The target is a SUKH-3 domain-containing protein from Bacillales.

Target sequence: MLSDKALDVLIRSGWYEGRKIDIKETISFLETRGFTIFSCVEKLLEEFGGIEYLYTKKDGTIESFHFIPETALGDILEREDFSEFEYWFQEPLVIIGEAYRRNMNLFMSASGIVYGEYGGYDLYKFGNNIYEALETLCMPKPAEKIKNPSLS

Starting minibinder sequence: MSDERGERLIRRIQHYNVRFRDELKAMENDGSKDKYRRNLEDMIEIIEDLIRLARAENRDPRRRKIIDRLWKEFKKARERFEKFFDDRD

A model of the two together, with the target as the first chain:
Amino acid sequence: MLSDKALDVLIRSGWYEGRKIDIKETISFLETRGFTIFSCVEKLLEEFGGIEYLYTKKDGTIESFHFIPETALGDILEREDFSEFEYWFQEPLVIIGEAYRRNMNLFMSASGIVYGEYGGYDLYKFGNNIYEALETLCMPKPAEKIKNPSLS
Amino acid sequence: MSDERGERLIRRIQHYNVRFRDELKAMENDGSKDKYRRNLEDMIEIIEDLIRLARAENRDPRRRKIIDRLWKEFKKARERFEKFFDDRD
Repeated sequence: MLSDKALDVLIRSGWYEGRKIDIKETISFLETRGFTIFSCVEKLLEEFGGIEYLYTKKDGTIESFHFIPETALGDILEREDFSEFEYWFQEPLVIIGEAYRRNMNLFMSASGIVYGEYGGYDLYKFGNNIYEALETLCMPKPAEKIKNPSLS
Repeated sequence: MSDERGERLIRRIQHYNVRFRDELKAMENDGSKDKYRRNLEDMIEIIEDLIRLARAENRDPRRRKIIDRLWKEFKKARERFEKFFDDRD
């Protein structure tokens, strides 16, 4: 399912085959912030929750991604702050982490698609499921930019 | 637009001001400015865009005061960023 490169990144970040962490506190946090938690999000957080990977790009810039929703929302943001994107995608979203050294919010939709939101209005698709999204993040390779109707 | 969108933009600026200060602190603690410069410059661009959008969406004087305060907070942090490069060169 995952490439050797993606597996190497995940193992270095603390992932292991059969990983299943306790997500009760994270789910409670997300529900308090207004999110409805779907089975696909539960599975993502059980296996990949808390994973963080840091690396240095060829140009010397530090880069990272993580699956820590609490960090992505901080003290301020809630589900309602992303309602425009749920409207555009026509399905509910759950924040799952950050990428591009905290400049990209990562979401999973009710159908398991992984989206990114940069700067509040640039939208990206990382994969149709978490495994495709992990390939995009870990290789790394560019996510597919999505045209934002509000800006066109 | 709705009052809700304008208020969400204000909260987004507040959140990104926190992210910017946190990344700035990480750079200061590491002492390796080249690793962080691009990311901090990207955050500046995001915050400036958000301020512009929030000003366009919020005509209420009370909300305008809030946006102006957030802009001043951002500018203080941006000055810290700029001084770090000047002092460390």

All structures and binding effects here are computed estimates that only experiments could confirm.

## Trial 1: R19->E

Binder R19, on helix 1, forms a salt bridge with target E98 and hydrogen bonds to N105 and the backbones of A72 and R102. Compared with the starting design, the binder carrying R19->E shows a large predicted loss of affinity. E19 holds no steady contact, and the binder docks differently. Glutamate probably fails because it cannot donate those hydrogen bonds and repels E98.

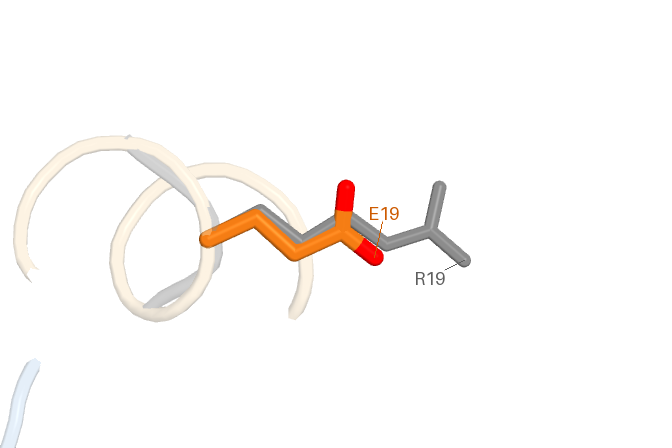
R19->E, with the old binder overlaid on the new pose and no target residue close enough to draw; close-ups show old side chains gray, new ones orange and target residues blue. In every panel, a dashed line is a polar contact in that particular model; the text counts only contacts that most of the models share.

## Trial 2: R12->E/M43->Q

Binder R12 pairs with target E117, hydrogen bonds to the D81 backbone and rests on F82, while M43, on helix 2, lies against target N103. If the binder undergoes R12->E/M43->Q, the complex is predicted to form less readily. Both positions lose their contacts, and the pose changes. Repulsion from E117 is plausible, though this trial cannot separate the mutations.

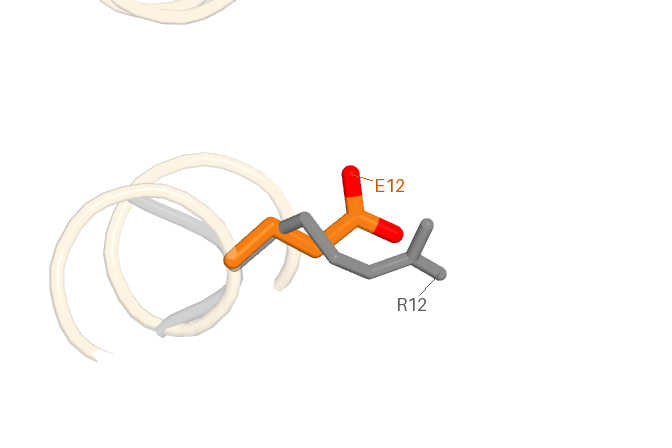
R12->E, with the old binder overlaid on the new pose and no target residue within drawing range.

## Trial 3: K35->E

Binder K35, on helix 2, lies against target I62, and their backbones share a hydrogen bond. With K35->E in place, predicted binding falls. E35 keeps both interactions, but binder D22 loses its salt bridge to target R102. An added negative charge may be unwelcome near target D59, although the local contacts do not explain the loss.

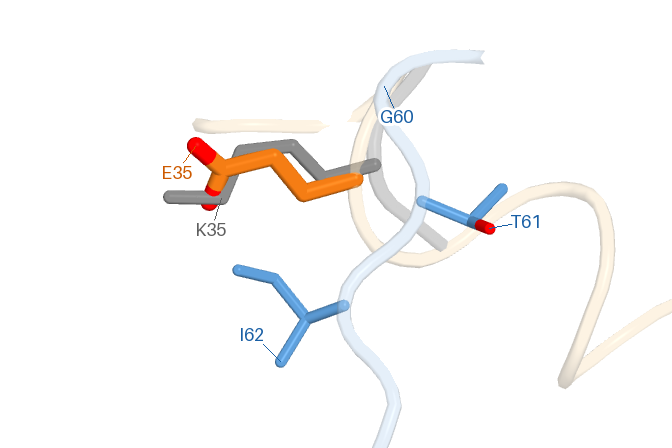
K35->E beside target G60, T61 and I62.

## Trial 4: Y36->P/R38->Q

Binder Y36 rests on target I62, and R38 grazes T61. With Y36->P/R38->Q in place, modelled binding is weaker than for the working design, still the starting sequence. P36 leaves I62, Q38 only brushes target T61 and R101, and binder H15 and R19 lose hydrogen bonds. Proline may distort helix 2, but neither mutation is tested alone.

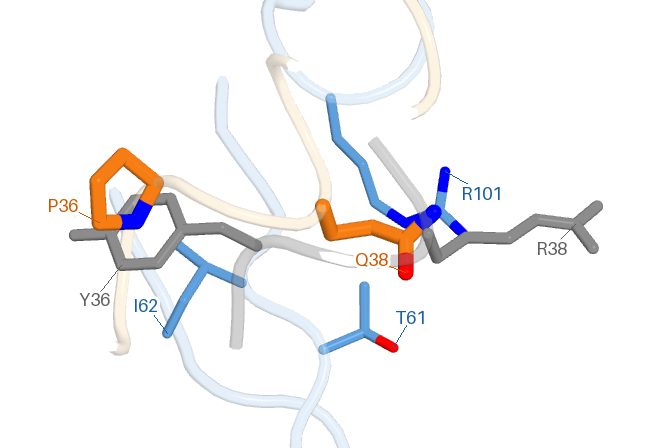
Y36->P/R38->Q near target T61, I62 and R101.

## Trial 5: D42->T

Binder D42, on helix 2, lightly touches target N103 and Y118. Compared with the working design, the binder carrying D42->T shows essentially no change in predicted affinity. T42 settles against N103, but this apparently adds little, and the mutation is not kept.

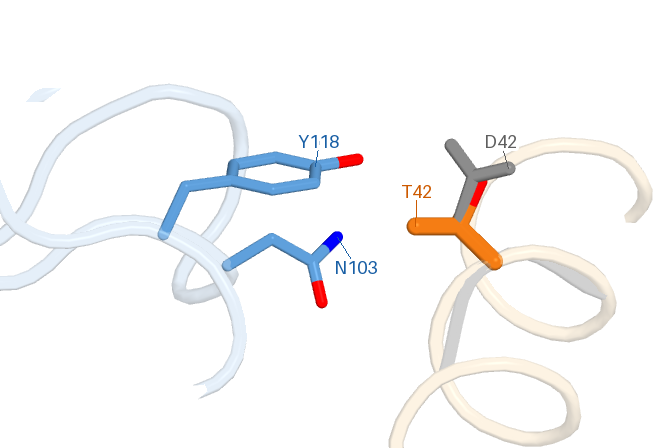
D42->T beside target N103 and Y118.

## Trial 6: R5->K/L9->M

Early in helix 1, binder R5 forms a salt bridge with target E84, and L9 has no lasting target contact. If the binder undergoes R5->K/L9->M, the complex is expected to form more readily. K5 only grazes E84, M9 stays clear of the target, and binder R12 moves from target D81 and F82 onto F85. The helix may sit slightly differently, but neither mutation can be credited alone. Both enter the working design.

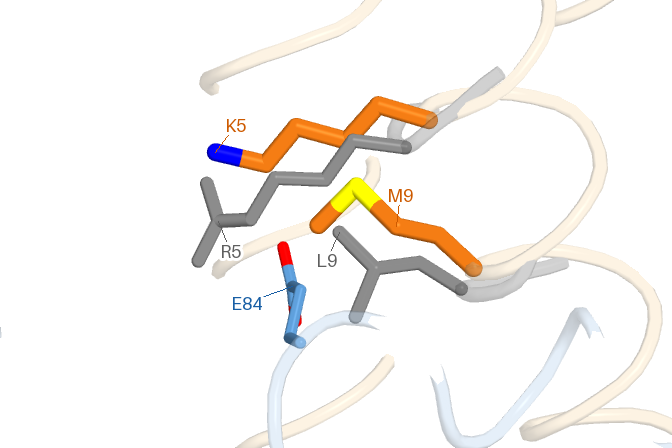
R5->K/L9->M with target E84.

## Trial 7: I46->F

Binder I46, on helix 2, nestles against target N103, Y118 and G119. With I46->F in place, predicted binding falls sharply. F46 keeps Y118 and G119 but loses N103. Binder D42 gains a salt bridge to target R101, while R19 loses its hydrogen bond to target N105. The ring is probably too bulky here, disturbing contacts on both helices.

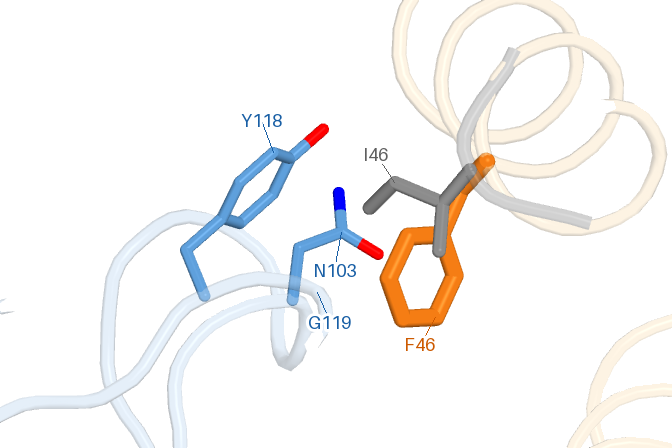
I46->F against target N103, Y118 and G119.

## Trial 8: H15->Y/A26->Q

Binder H15 hydrogen bonds to the backbone of target A72 and lies against L73 and L77, while A26 skims target R101. With H15->Y/A26->Q in place, computed binding is far weaker than for the working design. Y15 touches target I76 and L77 and hydrogen bonds to E98, while Q26 makes no steady contact. Binder R19 loses its bonds to A72 and N105. Tyrosine may intrude on the site R19 uses, though its effect is not isolated.

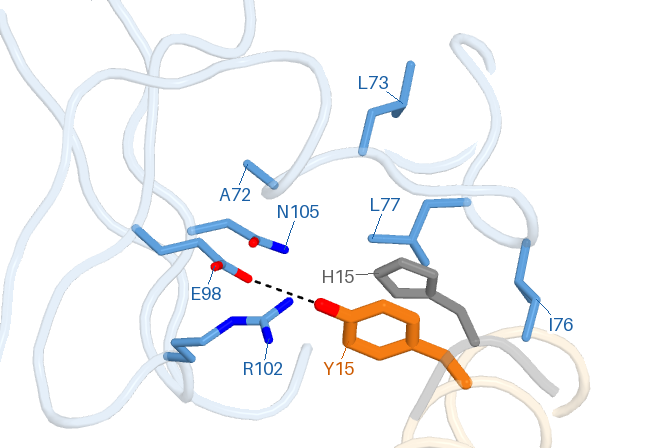
H15->Y among target A72, L73, I76, L77, E98, R102 and N105.

## Trial 9: M43->Q

Binder M43 lies against target N103. Compared with the working design, the binder carrying M43->Q shows about the same predicted affinity. Q43 hydrogen bonds to N103, while binder R19 loses its bond to the target A72 backbone. The mutation is not kept, but its tolerance suggests that R12->E drove the loss in trial 2.

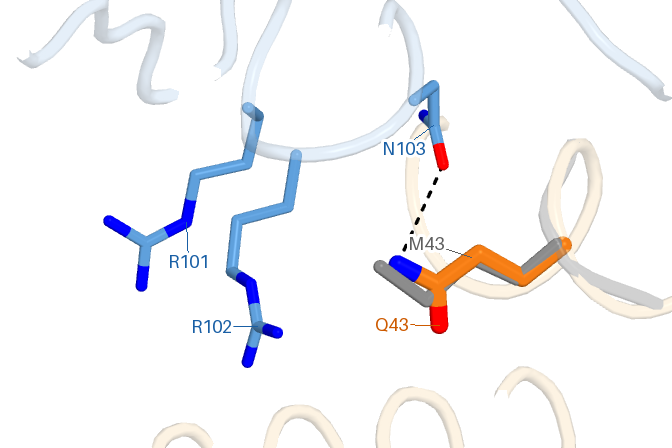
M43->Q near target R101, R102 and N103.

## Trial 10: Y16->Q

Binder Y16, on helix 1, makes only glancing contact with target N105, E117 and G119. If the binder undergoes Y16->Q, the complex is predicted to form more readily. Q16 has no steady contact, and binder R12 leaves target F85, so new contacts do not explain the gain. Removing a bulky ring from beside polar target groups may ease the fit. Q16 joins the working design.

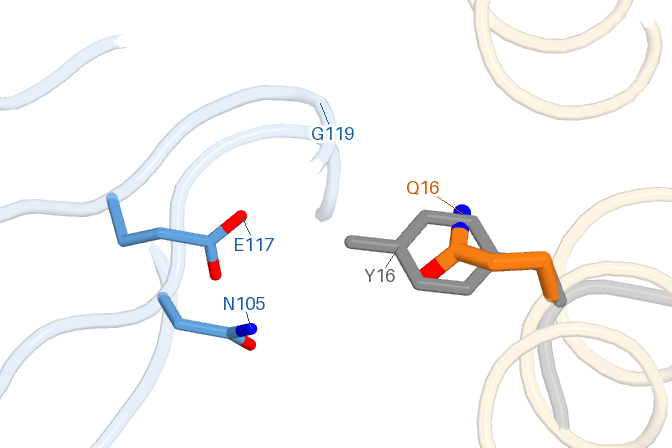
Y16->Q near target N105, E117 and G119.

## Trial 11: L40->S

Binder L40, on helix 2, has no steady contact with the target. With L40->S in place, predicted binding stays level. Serine makes no contact either, which probably accounts for the indifference, and L40 is retained.

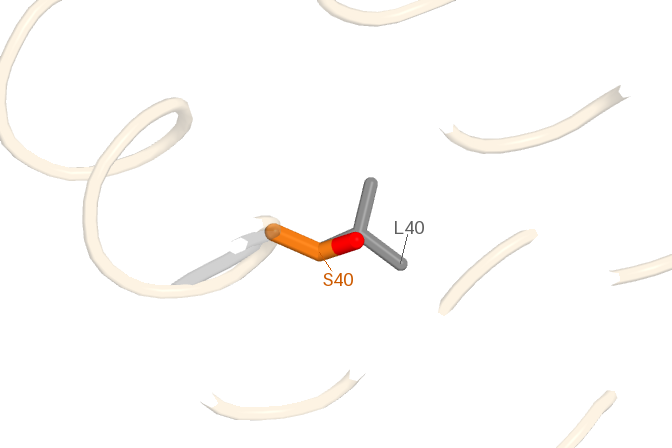
L40->S, with no target residue near enough to draw.

## Trial 12: I10->V

Binder I10 lies on helix 1, without a lasting target contact. With I10->V in place, modelled binding is about the same as for the working design. Valine also stays off the target and is likely too similar to alter the helix. I10 is retained.

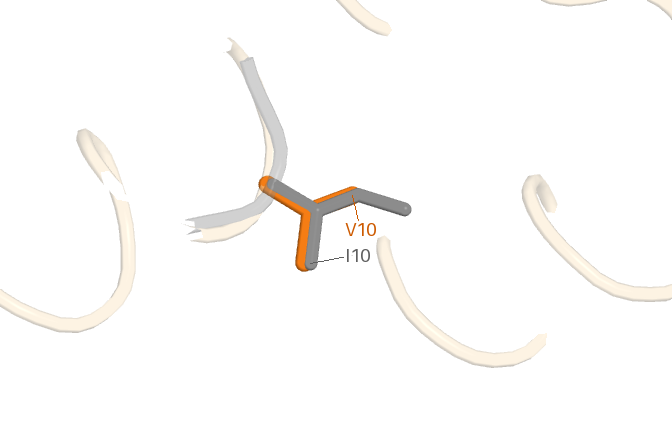
I10->V, with no target residue within drawing range.

## Trial 13: K5->R/I46->F

In the working design, binder K5 now forms a salt bridge with target E84, and I46 contacts target N103, Y118 and G119. The binder carrying K5->R/I46->F shows a large predicted loss of affinity by comparison. R5 preserves the salt bridge, but F46 holds only G119, and binder R19, D22 and E23 all lose interactions. Given trial 7, phenylalanine is the likely cause.

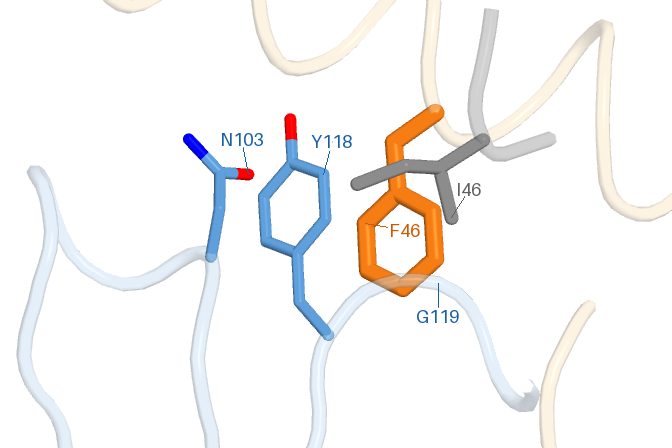
I46->F beside target N103, Y118 and G119.

## Trial 14: D60->S

Binder D60 sits in a loop and has no steady target contact. If the binder undergoes D60->S, the complex is expected to form about as readily. S60 is equally uninvolved, so this charge seems unimportant to the interface. D60 stays.

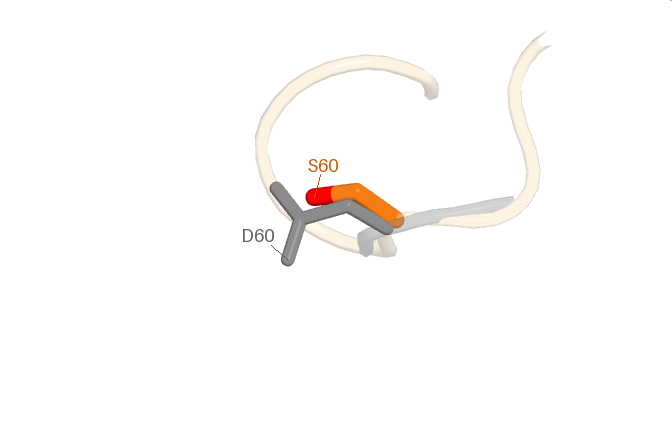
D60->S, with no target residue close enough to show.

## Trial 15: A26->L

Binder A26, on helix 1, just reaches target R101. With A26->L in place, predicted binding holds level. Leucine also only brushes R101, suggesting that extra bulk finds little to grip, and it is not adopted.

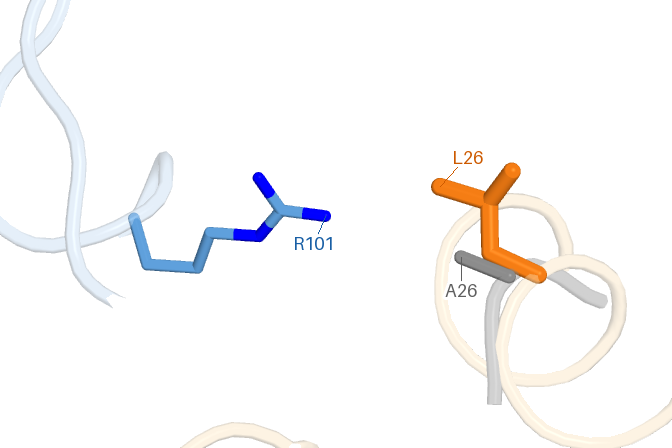
A26->L beside target R101.

## Trial 16: H15->K/I46->F

Binder H15 contacts target A72, L73 and L77, and I46 contacts target N103, Y118 and G119. With H15->K/I46->F in place, computed binding is far weaker than for the working design. The pose shifts, and F46 loses G119. K15 bonds to target A72, E98 and N105, all of which binder R19 gives up. Lysine appears to compete with R19, but F46 alone could explain the loss.

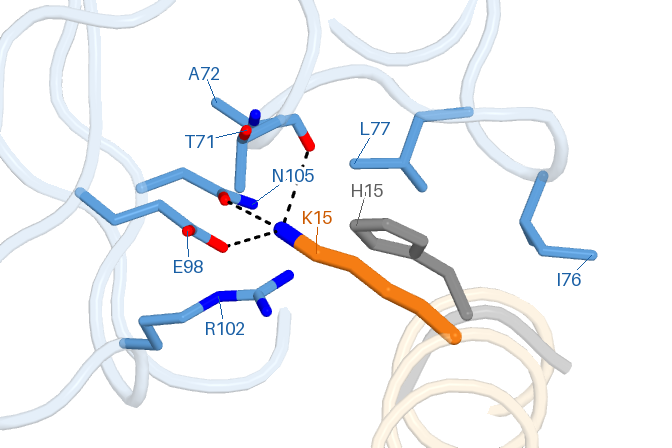
H15->K among target T71, A72, I76, L77, E98, R102 and N105.

## Trial 17: A26->G

Binder A26 makes its light contact with target R101. Compared with the working design, the binder carrying A26->G shows no real change in predicted affinity. Glycine gives up the contact, which evidently contributes little, and A26 stays.

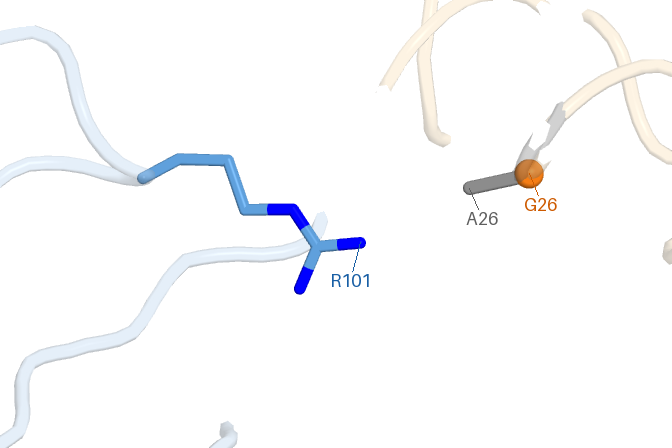
A26->G near target R101.

## What the target favors

The best design overall carries R5->K/L9->M/Y16->Q. It is predicted to bind better than the starting design, with a confidently modelled interface.

Final sequence: MSDEKGERMIRRIQHQNVRFRDELKAMENDGSKDKYRRNLEDMIEIIEDLIRLARAENRDPRRRKIIDRLWKEFKKARERFEKFFDDRD

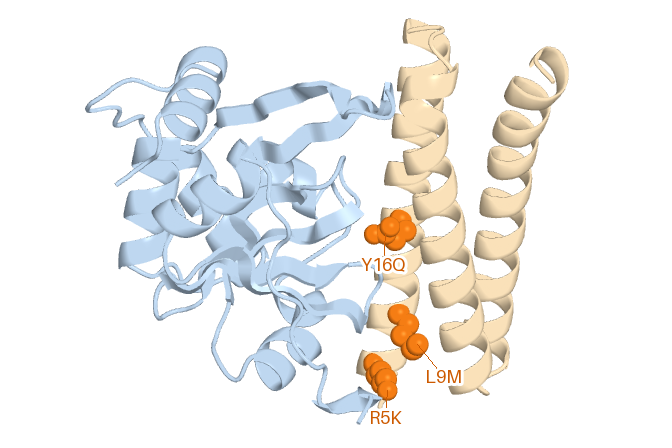
The final complex, with the target pale blue, the binder pale orange and the side chains that differ from the start as orange spheres.

On binder helix 1, the predictions favor positive side chains facing target acids: R19 at E98, R12 at E117 and K5 at E84. R19 has the clearest support, and it also hydrogen bonds to target A72, R102 and N105. Beside it, H15 fits against target A72, L73 and L77 without displacing R19, and position 16 does better with glutamine than tyrosine. Binder R11 pairs with target D81, and D22 and E23 with target R102 and R101, though these positions are untested.

On helix 2, the predictions favor the compact, branched I46 against target N103, Y118 and G119, along with K35 and Y36 at target I62. Binder positions 10, 26, 40, 42, 43 and 60 accept certain substitutions without predicted gain.

The changes to avoid are glutamate at binder positions 19, 35 and probably 12, and phenylalanine at 46. Proline at 36 and tyrosine or lysine at 15 are also suspect, although each appears only alongside another mutation.